# Editing a nanobody against a DUF3168 protein

The target is a DUF3168 domain-containing protein from Rhodobacterales. Its binding site combines a partly hydrophobic strand surface with neighbouring loops and an acidic stretch of helix.

Target sequence: MADGYALELQKALVAALKSSADVSALVAGRIYDHPPDGASLPYIRIGGIVPRPVRAQASRAAILTYSMEVHSRSGGSGRVEATKIGHAVTEALNEREDALASADLAVVQNHWITTTVERNNDGETYSAIVAFEALISG

Starting nanobody: QVQLQESGGGLVQAGGSLRLSCAASGSISGARTMTWYRQAPGKQREWVATMWADGSILYASSVEGRFTLSRDNAKNTVYLQMNSLKPEDTAVYYCNLRLGGRRYWGQGTQVTVSS

Modelled complex:
Amino acid sequence: MADGYALELQKALVAALKSSADVSALVAGRIYDHPPDGASLPYIRIGGIVPRPVRAQASRAAILTYSMEVHSRSGGSGRVEATKIGHAVTEALNEREDALASADLAVVQNHWITTTVERNNDGETYSAIVAFEALISG
Amino acid sequence: QVQLQESGGGLVQAGGSLRLSCAASGSISGARTMTWYRQAPGKQREWVATMWADGSILYASSVEGRFTLSRDNAKNTVYLQMNSLKPEDTAVYYCNLRLGGRRYWGQGTQVTVSS
């Protein structure tokens, strides 16, 4: 069902990001569901994956919205690092339906929606929220 | 190895109709998905409609009620009937099939809707 698709999509997203040379050059393997205490910056956190059903036909499709949360330190460059990582994430995922597919998951579309880059309240770090929408079936 | 060829594009006035065809070089009866996408210059590729193996169909909200997706397995062809066309529908339309664990793309057909 739609909840099972969220788990399969999360697995595929992690694999796709780890396989991207540009993402790896920026965050190494620091891609987390739940970052450890004291996690080195920068890192990417997998945001919530929110499924919603499509029309009440016999289709096994779902629409999933999700985000990748980039966390980086200012380093004197302001939002530059977070922006670069957000771009690399977008290049790794946008319209890359084949990279996200598996035997258990057919991805019809994976579509970038928007990126928001903000300075965090600690004054020392930045966050980029890279939002996507996917049309998925089993 | 399946090859896909789109056809049926062209220039049409707003309010008009076109029927796009996607002819496959092999059987489409086992296709898991049959999808049309479109892409206008300078824009991100947009999903238009998908038919799944069980015959269910979903349309993008921008085209629902105006476009109809269908297939003819005997002719190994997928169709997109486009009615009440708008200038916003101007794009290159691409056919995509998921078949035998592989995904196949056509080269696209241009649809231009004049205002």

Numbering runs sequentially along each chain, without an antibody scheme. All structures, and all judgements of whether binding rises, falls or holds, are computed rather than measured.

At the start, the binder's framework Trp47 and CDR2 Thr50 lie against target Val108, whose backbone hydrogen-bonds to binder Tyr37. Binder Arg45 forms a salt bridge with target Glu97. Each mutant is built on the best design so far and compared with it.

## T35I and R98V

Binder Thr35 (CDR1) grazes target Val108, and Arg98 (CDR3) rests on target Ala106. The predicted verdict is a large loss. No reliable complex emerges, so contacts cannot explain it, and both edits are dropped.

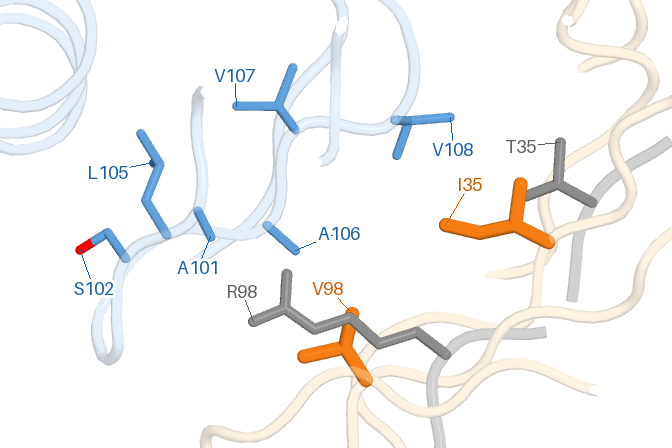
R98V and T35I near target Ala106 and Val108, with old side chains gray, new ones orange and target residues blue. These views use one predicted model apiece and draw its polar contacts as dashes; some don't hold up in repeat predictions, and the text doesn't count them.

## S56D, I57K and L58K

In CDR2, Ser56 skims target residues 57–59, Ile57 has no lasting partner, and Leu58 covers target Val54 and Leu135. Predicted binding goes down sharply. The pose is uncertain, but charged lysine probably suits that hydrophobic patch poorly. The starting design stays.

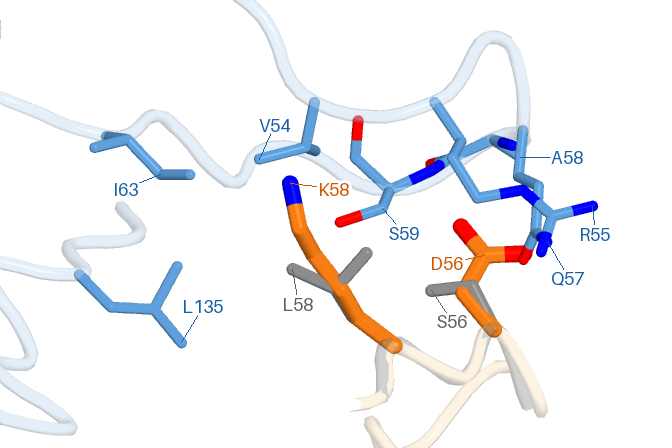
L58K and S56D, overlaid on the earlier pose, near target Val54, Ala58 and Leu135.

## W52L, R98Y and G101L

Binder Trp52 (CDR2) lies against target Ala61 and Ser137, hydrogen-bonding to the serine. In CDR3, Arg98 meets target Ala106, while Gly101 has no regular contact. In the model, these edits appear to boost binding, and all three are carried forward.

Leu52 still touches target Ser137. Tyr98 keeps target Ala106 and adds a hydrogen bond to the target's Ser102 backbone, while Leu101 reaches target Ala103. Binder Arg103 gains a bond to the target's Val107 backbone, though binder Arg32 and Gln44 lose contacts. Fuller coverage of the alanine-rich loop plausibly helps, but no edit is isolated.

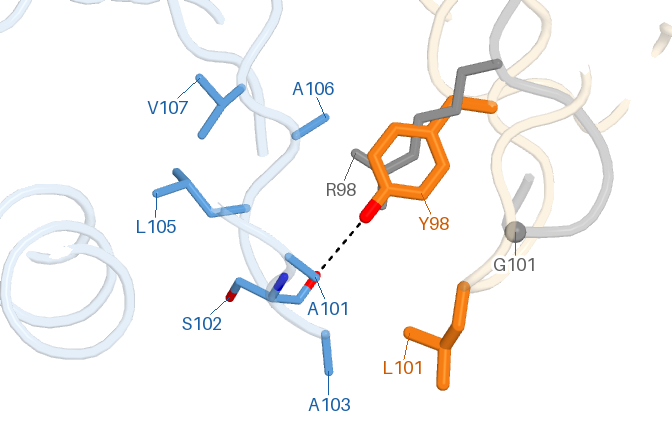
R98Y and G101L beside target Ser102, Ala103 and Ala106.

## T35M and T50Y

Binder Thr35 brushes target Val108, and Thr50 sits against it. This mutant is predicted to lose affinity and is discarded. Met35 presses on Val108, and Tyr50 spans target Val108, Leu135 and Ser137. However, binder Leu58 loses Leu135 and Tyr98 loses its hydrogen bond, suggesting that the added bulk displaces neighbours.

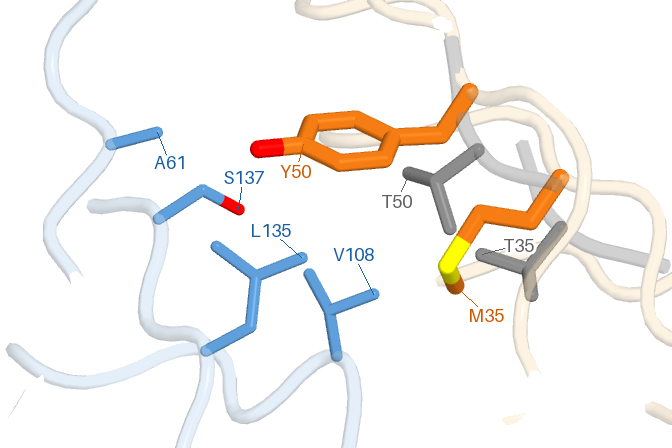
T50Y and T35M near target Val108, Leu135 and Ser137.

## L58M and Y98G

Binder Leu58 covers target Val54 and Leu135, while Tyr98 engages target Ser102 and Ala106. Computationally, this mutant looks neither better nor worse than the best design so far, which stays.

Met58 keeps Leu135 and trades Val54 for target Ala61. Gly98 has no steady partner, but binder Arg32 moves onto Ala106 and binder Gln44 engages target His111, perhaps compensating for the missing ring.

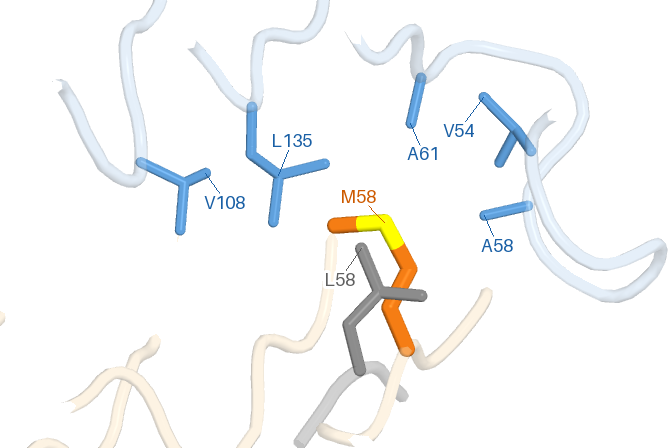
L58M among target Val54, Ala61 and Leu135.

## R32K and T33W

In CDR1, Arg32 hydrogen-bonds to the backbone of target Ala103, and Thr33 lightly touches target Ala106 and Val108. The computed verdict is a loss, so neither edit stays. Lys32 bonds to the target's Gly138 backbone instead, while Trp33 covers Val108 and bonds to target Ser137. These reasonable-looking contacts do not explain the decline.

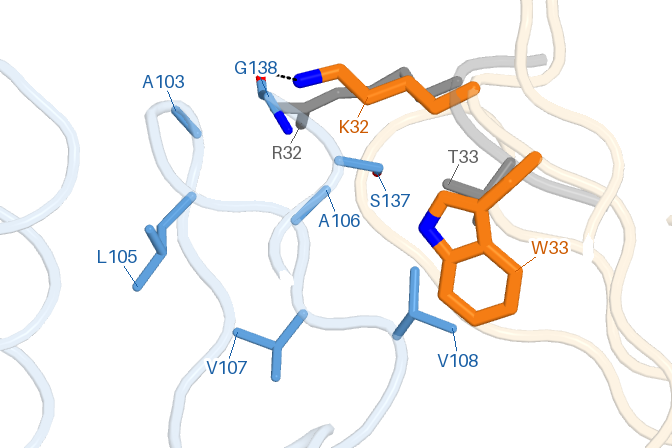
R32K and T33W near target Ala103, Val108, Ser137 and Gly138.

## D54Q, L101F and R103T

Binder Asp54 (CDR2) grazes target Ser59, and Leu101 rests on target Ala103. Arg103 (CDR3) lies along target Glu97 and Asp98, forming a salt bridge with Asp98 and a hydrogen bond to the Val107 backbone. Expected binding falls steeply, and the set is rejected. No dependable pose results, though threonine may be too short to replace arginine's contacts.

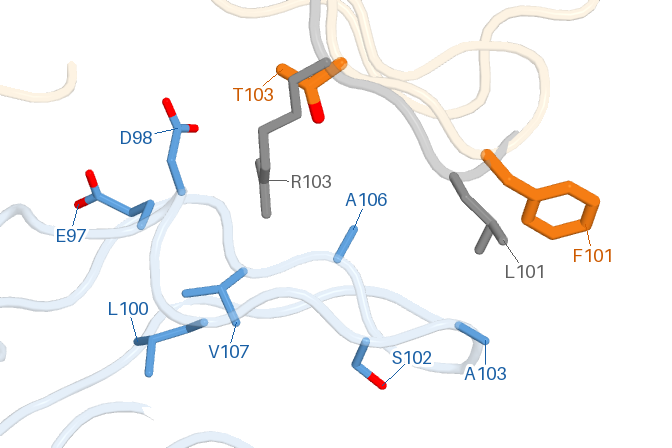
L101F and R103T, overlaid on the earlier pose, near target Asp98, Ala103 and Val107.

## L52D and R103L

Binder Leu52 touches target Ser137, and Arg103 holds target Glu97, Asp98 and Val107. In the calculation, the pair appears to compromise binding severely and is dropped. The model finds no convincing placement. Leucine's side chain cannot hydrogen-bond, and aspartate is costly to bury, so either could contribute.

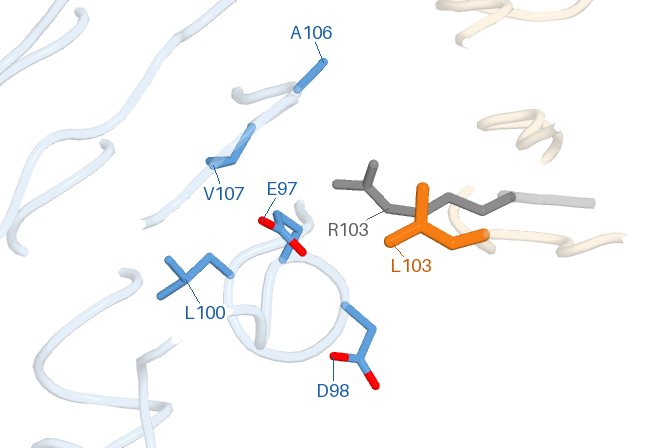
R103L beside target Glu97, Asp98 and Val107.

## L52R and D54I

Binder Leu52 contacts target Ser137, while Asp54 just reaches target Ser59. This mutant loses much of its predicted affinity and is set aside. No trustworthy complex shows why, although adding a positive charge and removing a negative one near target Arg60 could be unfavourable.

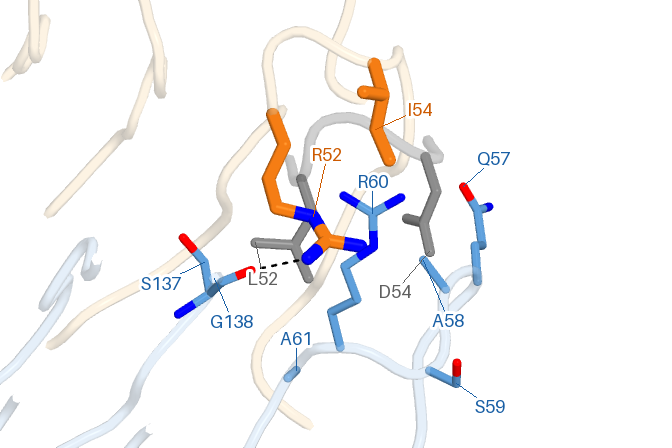
L52R and D54I near target Ser59, Arg60 and Ser137.

## L58P, Y98F and R103L

Binder Leu58 covers target Val54 and Leu135. Tyr98 and Arg103 bond to the target backbone at Ser102 and Val107, respectively. The mutant is modelled as a worse binder than the best design so far, which stands.

Pro58 leaves the hydrophobic patch for target Ala56. Phe98 lies on target Ala101 and Ala106, and Leu103 on target Glu97 and Asp98. Both hydrogen bonds and the Asp98 salt bridge disappear, so several losses probably add up.

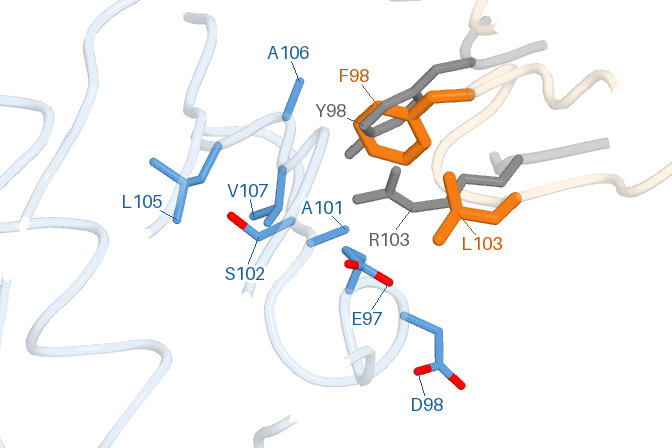
Y98F and R103L near target Asp98, Ala101, Ala106 and Val107.

## T33Y and L52P

Binder Thr33 skims target Ala106 and Val108, and Leu52 meets target Ser137. The predicted verdict is a heavy loss, and both edits go. The pose is unresolved; proline might distort CDR2, or tyrosine might crowd the strand surface.

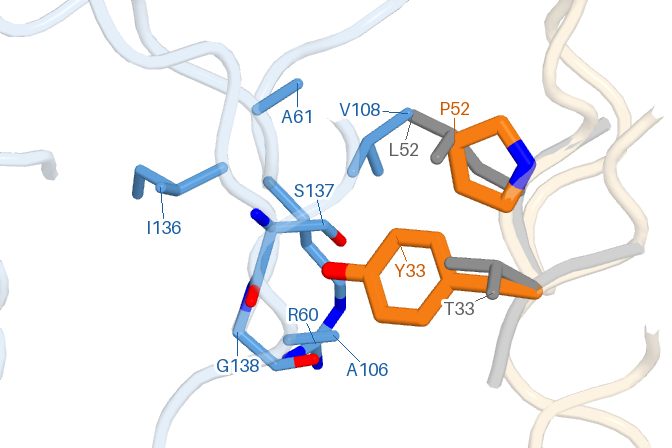
T33Y and L52P, overlaid on the earlier pose, near target Ala106, Val108 and Ser137.

## R32H, L52D and Y98L

Binder Arg32 bonds to target Ala103, Leu52 touches target Ser137, and Tyr98 engages target Ser102 and Ala106. Computed binding goes down, so nothing is kept.

His32 has no steady partner, and Leu98 retains only Ala106. Asp52 still meets Ser137, but binder Leu58 slips from target Val54 and Leu135 onto Ala61. That shift and two lost hydrogen bonds may account for the decline.

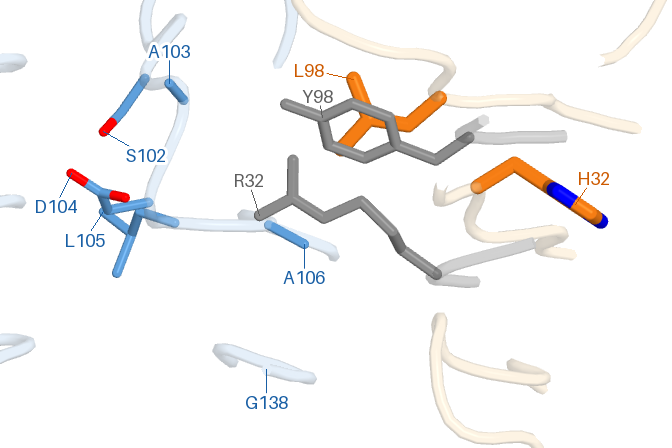
Y98L and R32H near target Ser102, Ala103 and Ala106.

## S56I and R103W

Binder Ser56 brushes target Gln57, while Arg103 engages target Glu97, Asp98 and Val107. In the model, these edits appear to weaken binding and are not retained. Ile56 reaches target Ala58. Trp103 lies against both acidic residues but makes neither the salt bridge nor the Val107 hydrogen bond, suggesting that bulk alone is insufficient.

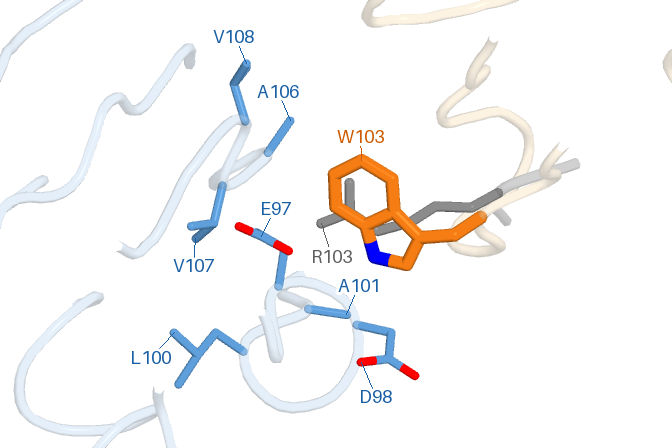
R103W beside target Glu97, Asp98 and Val107.

## T33S and Y98F

Binder Thr33 grazes target Ala106 and Val108; Tyr98 rests on Ala106 and bonds to the target's Ser102 backbone. This mutant is expected to lose affinity and is dropped.

Ser33 only skims target Ser137. Phe98 covers target Ala101 and Ala106 without the hydrogen bond. The missing hydroxyl may matter, but the Gly98 mutant also lacked it at no predicted net cost, so T33S may share responsibility.

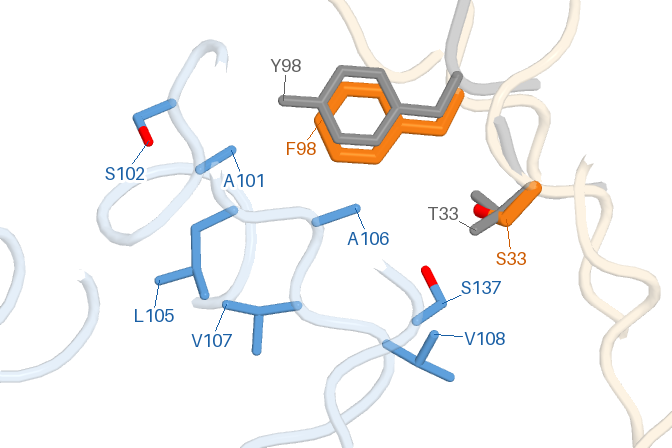
Y98F and T33S near target Ala101, Ser102, Ala106 and Ser137.

## R32I, T35Y and L101Y

Binder Arg32 and Leu101 both contact target Ala103, and Thr35 lightly touches target Val108. The prediction looks far worse than the best design so far, which remains. No credible pose identifies a cause, though isoleucine cannot replace arginine's hydrogen bond and the tyrosines may not fit.

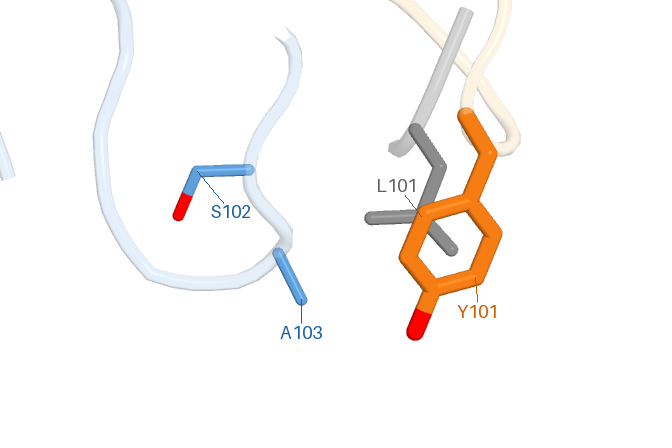
L101Y, overlaid on the earlier pose, beside target Ser102 and Ala103.

## I57T and R103Y

Binder Ile57 has no regular partner, while Arg103 lies along target Glu97 and Asp98, with its salt bridge and its bond to the Val107 backbone. The computed verdict is a large gain, and both edits are carried forward.

Tyr103 gives up the salt bridge but keeps the packing and the backbone bond, and also reaches target Ala101. Binder Tyr98 gains Ala101 too, binder Thr33 settles onto target Val108, and binder Arg32 bonds to target Gly138. A ring tipped with a hydroxyl seems to supply both surface and a polar anchor. Thr57 still has no steady contact, so Tyr103 is the likelier contributor, though it is never tested alone.

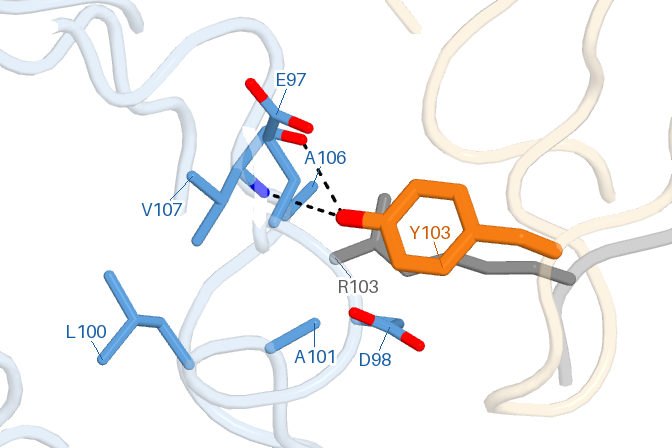
R103Y among target Glu97, Asp98, Ala101 and Val107.

## Y98N and Y103G

Both binder tyrosines lie on target Ala101. Tyr98 also engages target Ser102 and Ala106, and Tyr103 target Glu97, Asp98 and Val107. Predicted binding drops sharply, and the tyrosines stay. Asn98 merely grazes Ala106, and Gly103 has no lasting contact. New packing by binder Arg32 and Trp47 apparently cannot replace two rings and their hydrogen bonds.

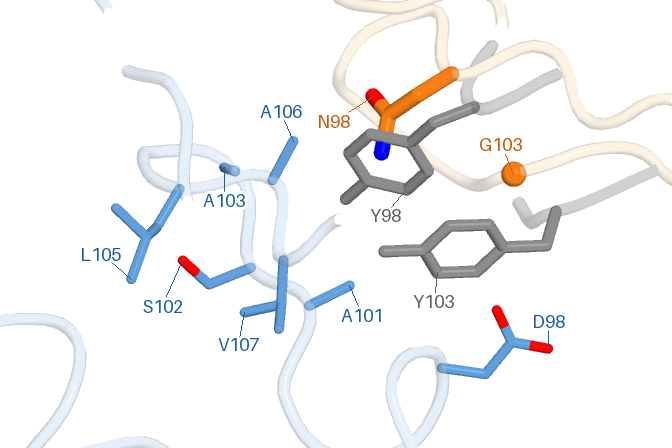
Y98N and Y103G near target Asp98, Ala101, Ala106 and Val107.

## The overall best design

The best design carries W52L, I57T, R98Y, G101L and R103Y. It is predicted to bind far better than the start, with moderate confidence in the interface.

Final sequence: QVQLQESGGGLVQAGGSLRLSCAASGSISGARTMTWYRQAPGKQREWVATMLADGSTLYASSVEGRFTLSRDNAKNTVYLQMNSLKPEDTAVYYCNLYLGLRYYWGQGTQVTVSS

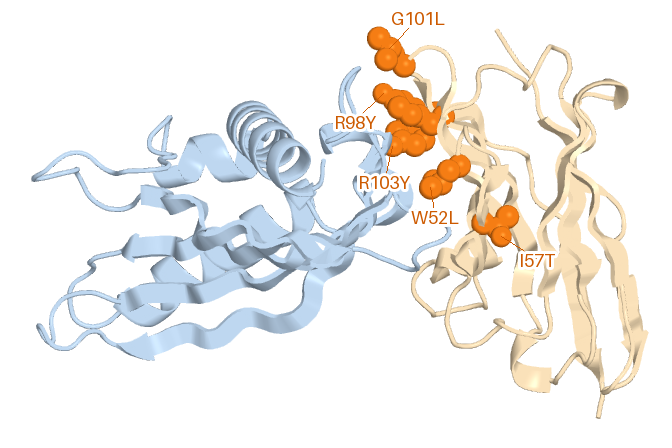
The final complex, with the target pale blue, the binder pale orange and side chains differing from the start as orange spheres.

## What this target wants

The predictions favour CDR3 side chains that both pack and hydrogen-bond: binder Tyr98 and Tyr103 share target Ala101 and bond to the target backbone at Ser102 and Val107. Binder Leu101 covers target Ala103. The salt bridge to target Asp98 appears dispensable.

On the strands, they favour binder Trp47 and a hydrophobic residue at 58 over target Leu135, with compact threonines at binder positions 33 and 50 against target Val108. Polar anchors complete the interface: binder Tyr37 bonds to the target's Val108 backbone, binder Arg32 to the backbones of target Ala103 and Gly138, and binder Arg45 and Asp54 pair with target Glu97 and Arg60.

They discourage extra bulk at binder positions 33, 35 and 50, charge or proline at 52 and 58, and losing the hydrogen bond at 103. Because every edit came with others, these preferences remain inferences.